# Side-chain changes in a minibinder against a MaoC family dehydratase

The target is a MaoC family dehydratase from Bacillota.

Target sequence: MKPYLLTAKDAEVGTALPALEKPPVTRMQLIRFAGASGDFNPIHTIESVGQEAGLGGVIAHGMLIMGFVGQALTTWVPRAAITKFGVRFSAITRPGDQITVRGELAGKEETEEGTRVKIKVQAVDQKGEVKVKGTCEALLPRA

Starting binder sequence: YDEEFSVDLRNFSKKKEDALIARFGPRYAEAMGIKPEDLEKYSLLGLAALYQAMGEADEEAEQ

A model of the two together, with the target as the first chain:
Amino acid sequence: MKPYLLTAKDAEVGTALPALEKPPVTRMQLIRFAGASGDFNPIHTIESVGQEAGLGGVIAHGMLIMGFVGQALTTWVPRAAITKFGVRFSAITRPGDQITVRGELAGKEETEEGTRVKIKVQAVDQKGEVKVKGTCEALLPRA
Amino acid sequence: YDEEFSVDLRNFSKKKEDALIARFGPRYAEAMGIKPEDLEKYSLLGLAALYQAMGEADEEAEQ
Repeated sequence: MKPYLLTAKDAEVGTALPALEKPPVTRMQLIRFAGASGDFNPIHTIESVGQEAGLGGVIAHGMLIMGFVGQALTTWVPRAAITKFGVRFSAITRPGDQITVRGELAGKEETEEGTRVKIKVQAVDQKGEVKVKGTCEALLPRA
Repeated sequence: YDEEFSVDLRNFSKKKEDALIARFGPRYAEAMGIKPEDLEKYSLLGLAALYQAMGEADEEAEQ
């Protein structure tokens, strides 16, 4: 049985969830993610293209950081409980950035089908710059 | 850089998600930096969301 940190019994608005810390993003990681995602836009893999595009070099796919957010969410609640997942991409991630995903319980509602929770989540870099803001809704079993 | 993305997962088939994870999961996990022993524990929600956003229409995952 997997230990999920958030249960209907323990859910309280304002509860901070355990952060997920990722290693610094690497250029090889961006190349591998291009292959895994099928997004081969050269601004993610070819330094000169990122320079010519005015981005200062290659940048990470937004979907890579969304993936870190998704990874964190499933450490807090079972994937099967998640009903909605949304993000807003707010800043560019570059090689060398180190992403921490932080989450907080933002809402709780009892329903006939269970306890619906809303989680606010952010992916933040080593300087405190928010890269992704997100929300997740999940339906947990009643306590 | 101010884009929004959301997915409604209520109707996303677990069978389809499991098939995507089986087929693409190892490469996606490697790219995400997820250890092999953690792959099953940490659902690849990002993979499912990515393929749903791309309009993946392969409901007949055959051959």

All structures and outcomes here are computed, not measured: each effect comes from comparing predicted interfaces.

## The binder's helices

Step 1, F12Q/A31Q, ranks far lower than the starting design, which serves as the initial baseline. In the baseline, A31 in binder helix 1 lies against target R32 and F33, and its backbone hydrogen-bonds to target Q29. Binder F12, in a loop, only grazes target R79. Glutamine may be too long for the alanine's site, but the variant cannot be placed reliably on the target, and neither change is tested alone.

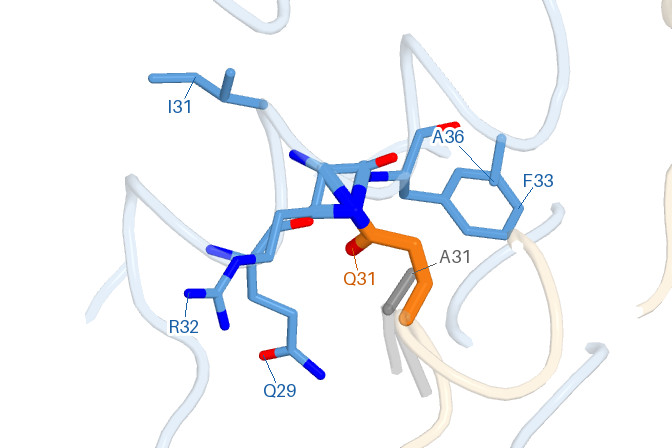
Binder change A31Q beside target Q29, R32 and F33, with the old side chain gray, the new one orange and target residues blue. The close-ups each come from a single predicted structure, whose polar contacts are dashed; a bond that most other predictions lack is treated as absent in the text.

Step 2, E17W/R27F/M32Y, is predicted to weaken binding. All three positions are in helix 1: binder E17 forms a salt bridge with target R79, binder R27 rests on target A36, and binder M32 nestles among target F33, L64, G67 and F68. Tryptophan cannot replace the charge pair, and a rigid tyrosine may fit less readily than a flexible methionine. With no dependable model of the new complex, both explanations remain conjecture.

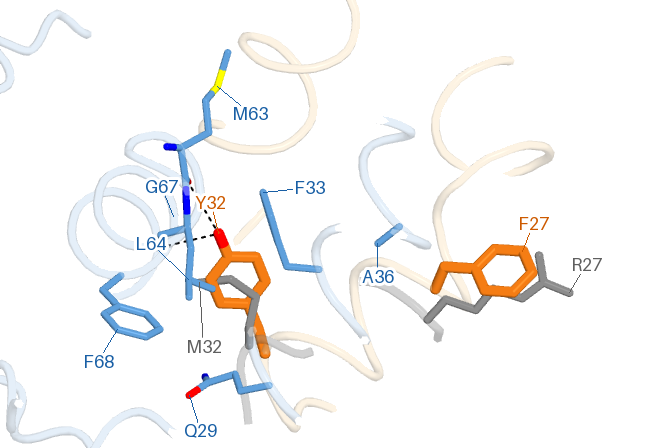
Binder changes M32Y and R27F, shown with target F33, A36, L64, G67 and F68.

Step 3, F12A/Y42F/L45I, is predicted to be neutral and is not retained. In helix 2, binder L45 contacts target G70, L73, I82 and F85, whereas the isoleucine meets target G67, G70 and Q71. Binder position 42 gives up target T75, while position 12 still only brushes target R79. Elsewhere, binder L44 gains target R79 and binder L50 loses target S37 and M63. Helix 2 appears able to settle differently at little net cost.

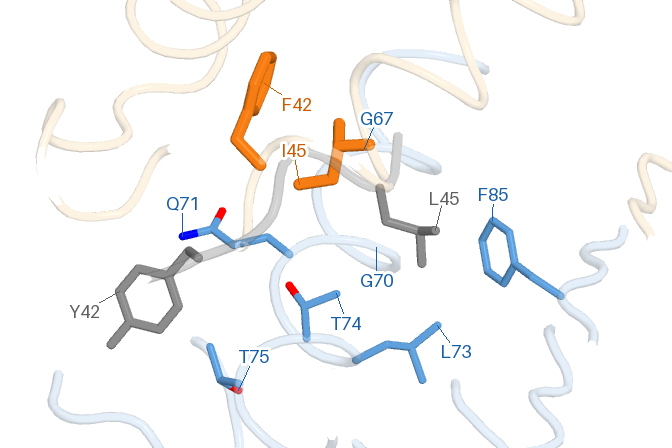
Binder changes L45I and Y42F near target G70, Q71, L73, T75 and F85.

## The N-terminal segment and the helical contacts

Step 4, Y1W/E3H, ranks about level with the baseline, which stays in place. Tryptophan at the binder's N-terminus covers target F89, A91 and I92 as the tyrosine does, but lacks its hydrogen bond to the backbone of target G62. Binder position 3 keeps its backbone hydrogen bond with target F89. Main-chain bonds need no particular side chain, which may explain why histidine is tolerated.

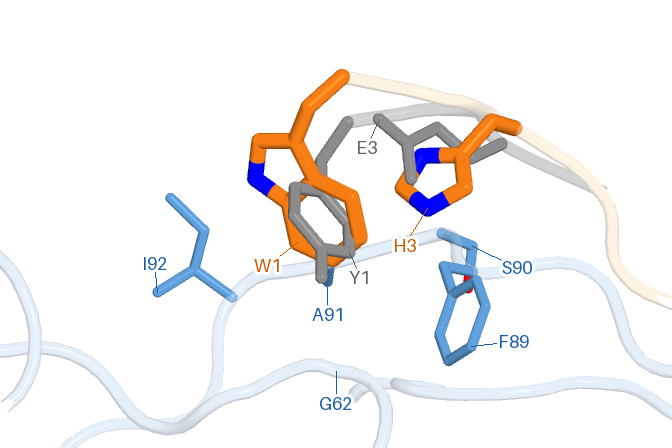
Binder changes Y1W and E3H with target G62, F89, A91 and I92.

In step 5, E30K/L45R comes out behind in the prediction. Binder E30, in helix 1, forms a salt bridge with target R32, which lysine cannot do. L45R puts a positive charge at a largely nonpolar site lined by target L73, I82 and F85, near the already positive target R79. Either could be costly, although the variant's binding mode is too uncertain to show new contacts.

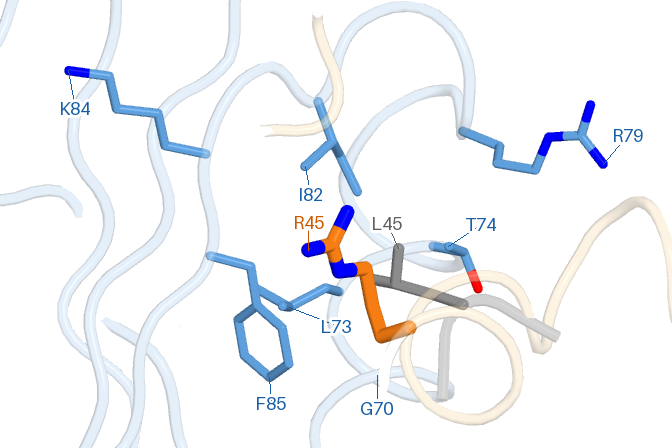
Binder change L45R among target G70, L73, R79, I82 and F85.

Step 6, D2G/R10V/Y28R, is predicted to be strongly deleterious. Glycine removes the carboxylate with which binder D2 pairs with target R88. Valine alters binder R10, a loop residue whose backbone bonds to that of target T83. In helix 1, arginine replaces the ring that binder Y28 sets against target F33. The prediction yields no trustworthy complex, so the loss cannot be divided among these changes.

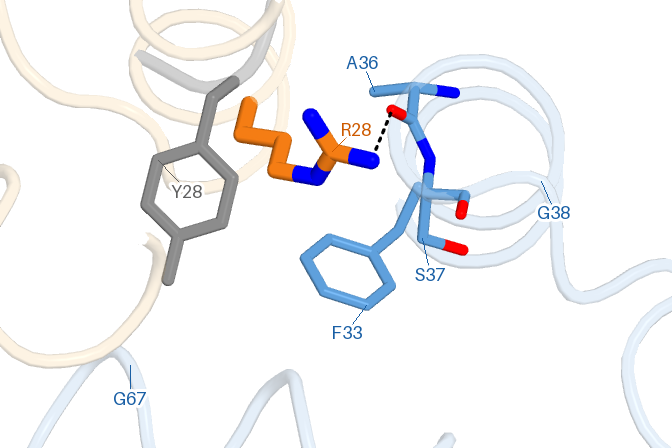
Binder change Y28R next to target F33, A36 and S37.

Step 7, F5Y/E30F/M32H, falls far behind the baseline in the prediction. Binder F5, in the strand, sits on target M63 and M66, a nonpolar surface where an added hydroxyl might lack a partner. Histidine likewise brings polarity to the hydrophobic site of binder M32, and E30F removes the charge that pairs with target R32. These are inferences from the baseline, since the variant has no well-defined placement.

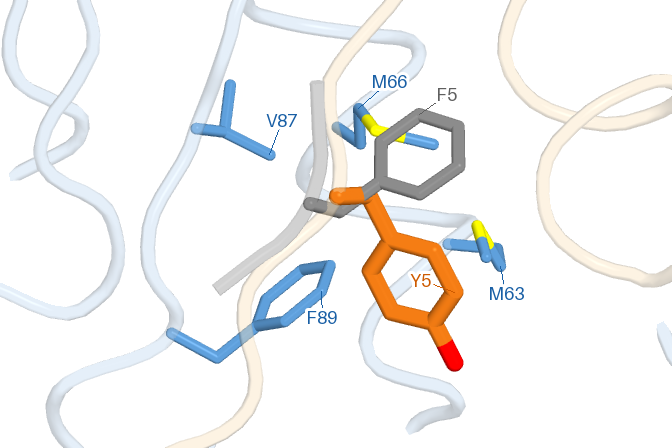
Binder change F5Y with target M63, M66, V87 and F89.

In step 8, Y1F/S6E/E30K leaves predicted binding about unchanged and is not kept. Binder F1 retains target F89 but loses target G62, A91 and I92, while binder E6 leans on target G86, which the serine scarcely reaches. Binder K30 still lies against target R32, now as a like charge. That salt bridge thus seems dispensable, at least in this combination, making L45R the likelier cause of the decline in step 5.

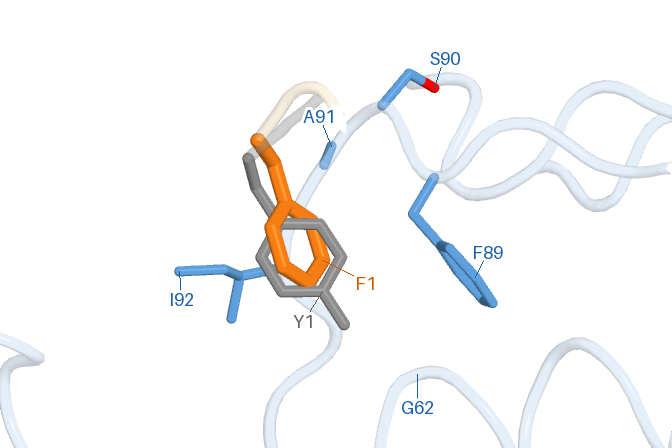
Binder change Y1F beside target G62, F89, A91 and I92.

## Helix 2 and the strand pairing

Step 9, K15E/P36I/L45P, ranks far higher and becomes the baseline, with all three changes carried forward. Binder positions 15 (helix 1) and 36 (helix 2) make no lasting target contact before or after. At binder position 45, proline keeps target G70 and F85 and exchanges target L73 and I82 for T74 and R79. Target R79 also gains a hydrogen bond from the backbone of binder L9 and a contact with binder L44, while binder S43 loses its bond to target T74.

A compact proline that restricts the backbone may seat this region more favorably. It arrives with two other changes, however, and those could act through the binder's own fold.

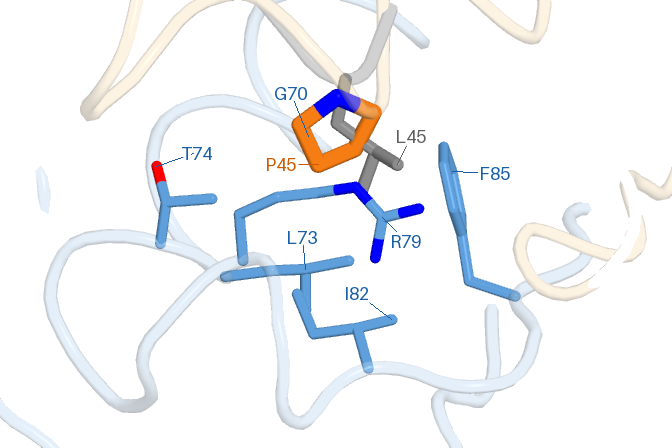
Binder change L45P among target G70, L73, T74, R79, I82 and F85.

Step 10, V7A/R10N, is predicted to weaken binding greatly relative to the new baseline. Alanine at binder strand position 7 preserves the backbone hydrogen bond with target F85 but loses valine's packing against that residue. Binder N10 keeps its contacts with target T83 and removes a positive charge near target K84. Farther off, binder M32 loses target F33 and L64. Reduced nonpolar packing plausibly outweighs any relief of charge repulsion.

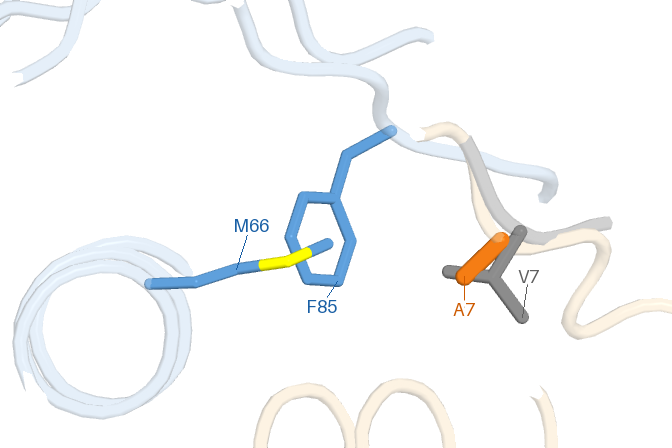
Binder change V7A with target M66 and F85.

In step 11, R10N/K41Y ranks lower than the baseline. Binder N10 still touches target T83, but here their backbone hydrogen bond is absent. In helix 2, binder Y41 gains a backbone hydrogen bond to target T74, which the lysine only skims. Binder M32 also loses target L64, and binder P45 loses target G70, so the new bond may not make up for what is given away.

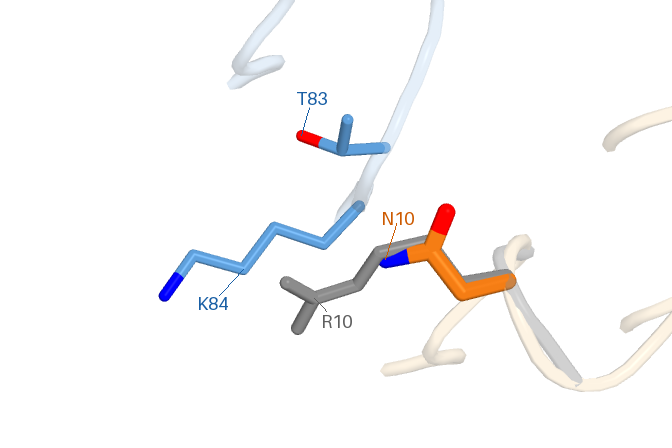
Binder change R10N alongside target T83 and K84.

Step 12, L44F/P45L, comes out far behind in the prediction. Binder F44 contacts target R79, as its predecessor does, and the restored binder L45 returns to target G70, L73, I82 and F85. The strand and following loop loosen: binder V7 no longer packs against target F85, and binder L9 and R10 lose their hydrogen bonds to target R79 and T83, respectively. This supports a role for proline in step 9, although the bulkier F44 could also be responsible.

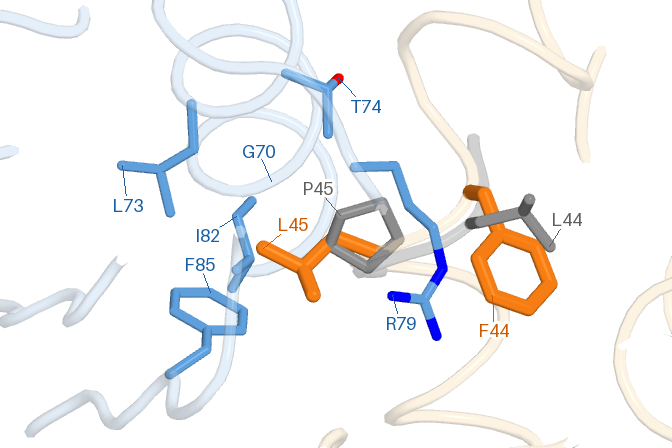
Binder changes P45L and L44F near target G70, L73, R79, I82 and F85.

Step 13, E3L/R10N/G46Q, is predicted to be highly deleterious. Binder G46, in helix 2, makes only glancing contact with target G67, G70 and F85, whereas glutamine presses on the two glycines. Binder L3 keeps the backbone bond with target F89, but binder N10 loses the one with target T83, and binder L9 parts from target R79. A side chain at position 46 may wedge apart closely approaching helices, though its effect is not isolated.

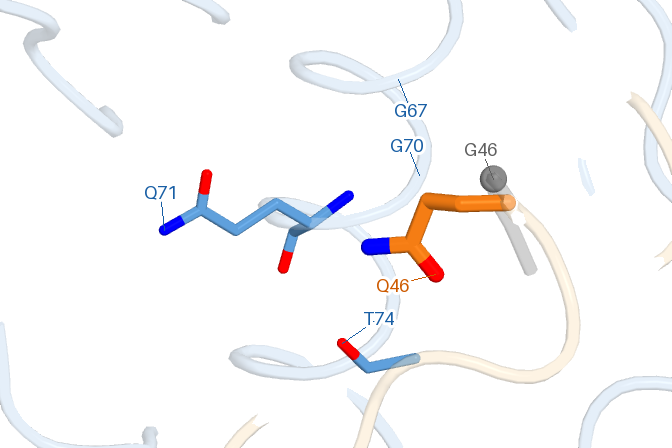
Binder change G46Q facing target G67, G70, Q71 and T74.

## Packing along the strand and helices

In step 14, E4T/A31M ranks far lower. Binder strand position 4 contacts target R88 with either side chain. Binder M31 keeps the alanine's contacts and adds target A36, but binder Y28 loses its hold on target F33. Together with step 1, this suggests that position 31 suits a small residue, and that a longer one may disturb its neighbors even while adding contact of its own.

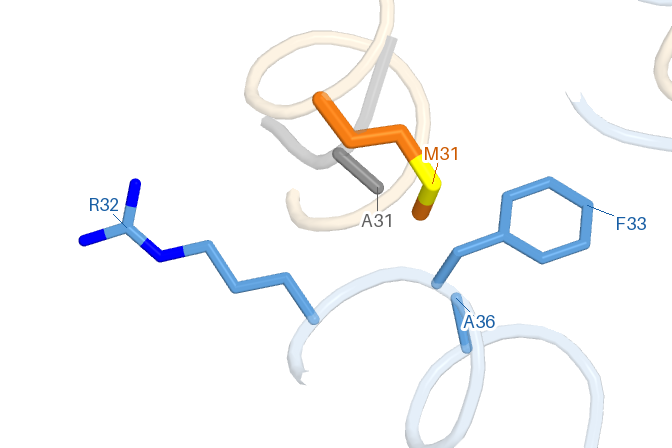
Binder change A31M against target R32, F33 and A36.

Step 15, F5R/R10A/Y42F, is predicted to weaken binding sharply. Binder R5 still lies on target M63 and M66 and bonds to the backbone of target V87. Binder A10 stays on target T83, and binder F42 stays on target T74 and T75, adding a backbone bond to the former. Elsewhere, binder M32 loses target F33 and L64, and binder I34 loses target Q71. Burying a charge against methionines is a likely cost, even though the contacts at position 5 persist.

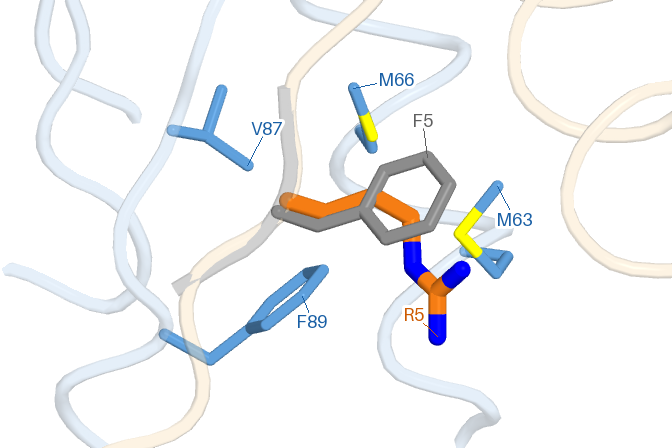
Binder change F5R with target M63, M66, V87 and F89.

Step 16, L20I/A48V, is predicted to be beneficial, and both changes enter the baseline. Neither binder position 20 (helix 1) nor 48 (helix 2) consistently touches the target, before or after. Binder I34, Y42 and P45 even lose packing against target Q71, T74 and G70, respectively, so the contacts do not explain the gain. Improved packing within the binder is one possibility.

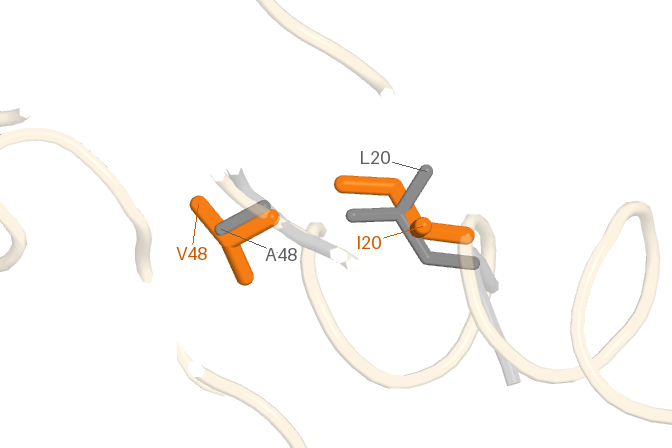
Binder changes L20I and A48V, with no target residue near enough to be drawn.

## The whole interface

The best design overall is that of step 16, which carries K15E/L20I/P36I/L45P/A48V. It ranks far higher than the starting design, and its interface is predicted with confidence.

Final binder sequence: YDEEFSVDLRNFSKEKEDAIIARFGPRYAEAMGIKIEDLEKYSLPGLVALYQAMGEADEEAEQ

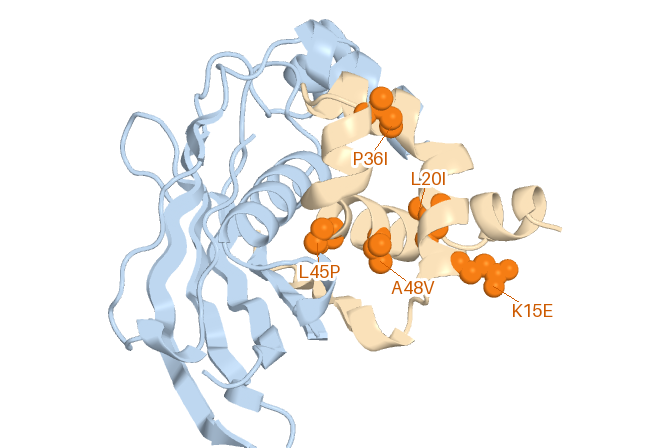
The whole final complex, with the target pale blue, the binder pale orange and side chains that differ from the start as orange spheres.

The predictions favor a binder whose strand and adjoining loops pair, backbone to backbone, with target T83, F85, V87 and F89. Because changes always come in groups, preferences at single positions are inferred. Along the strand, nonpolar side chains appear best: phenylalanine at binder position 5 over target M63 and M66, and valine at position 7 against target F85. Every variant replacing binder R10 ranks lower, despite that arginine's proximity to target K84.

In helix 1, the favored pattern surrounds target F33 with an aromatic residue at binder position 28, a small one at 31 and a flexible hydrophobic one at 32. In helix 2, it is proline at binder position 45, beside target T74, R79 and F85, followed by glycine at 46. Binder D2, E17 and E30 complement target R88, R79 and R32, although the last pairing appears optional. Binder position 1 accepts other aromatic rings, and positions away from the target, such as 20 and 48, can also matter.

The predictions disfavor designs that put polar or charged groups at binder positions 5, 32 or 45, replace the ring at 28 with arginine, shorten the side chain at 7, or add bulk at 31 or 46.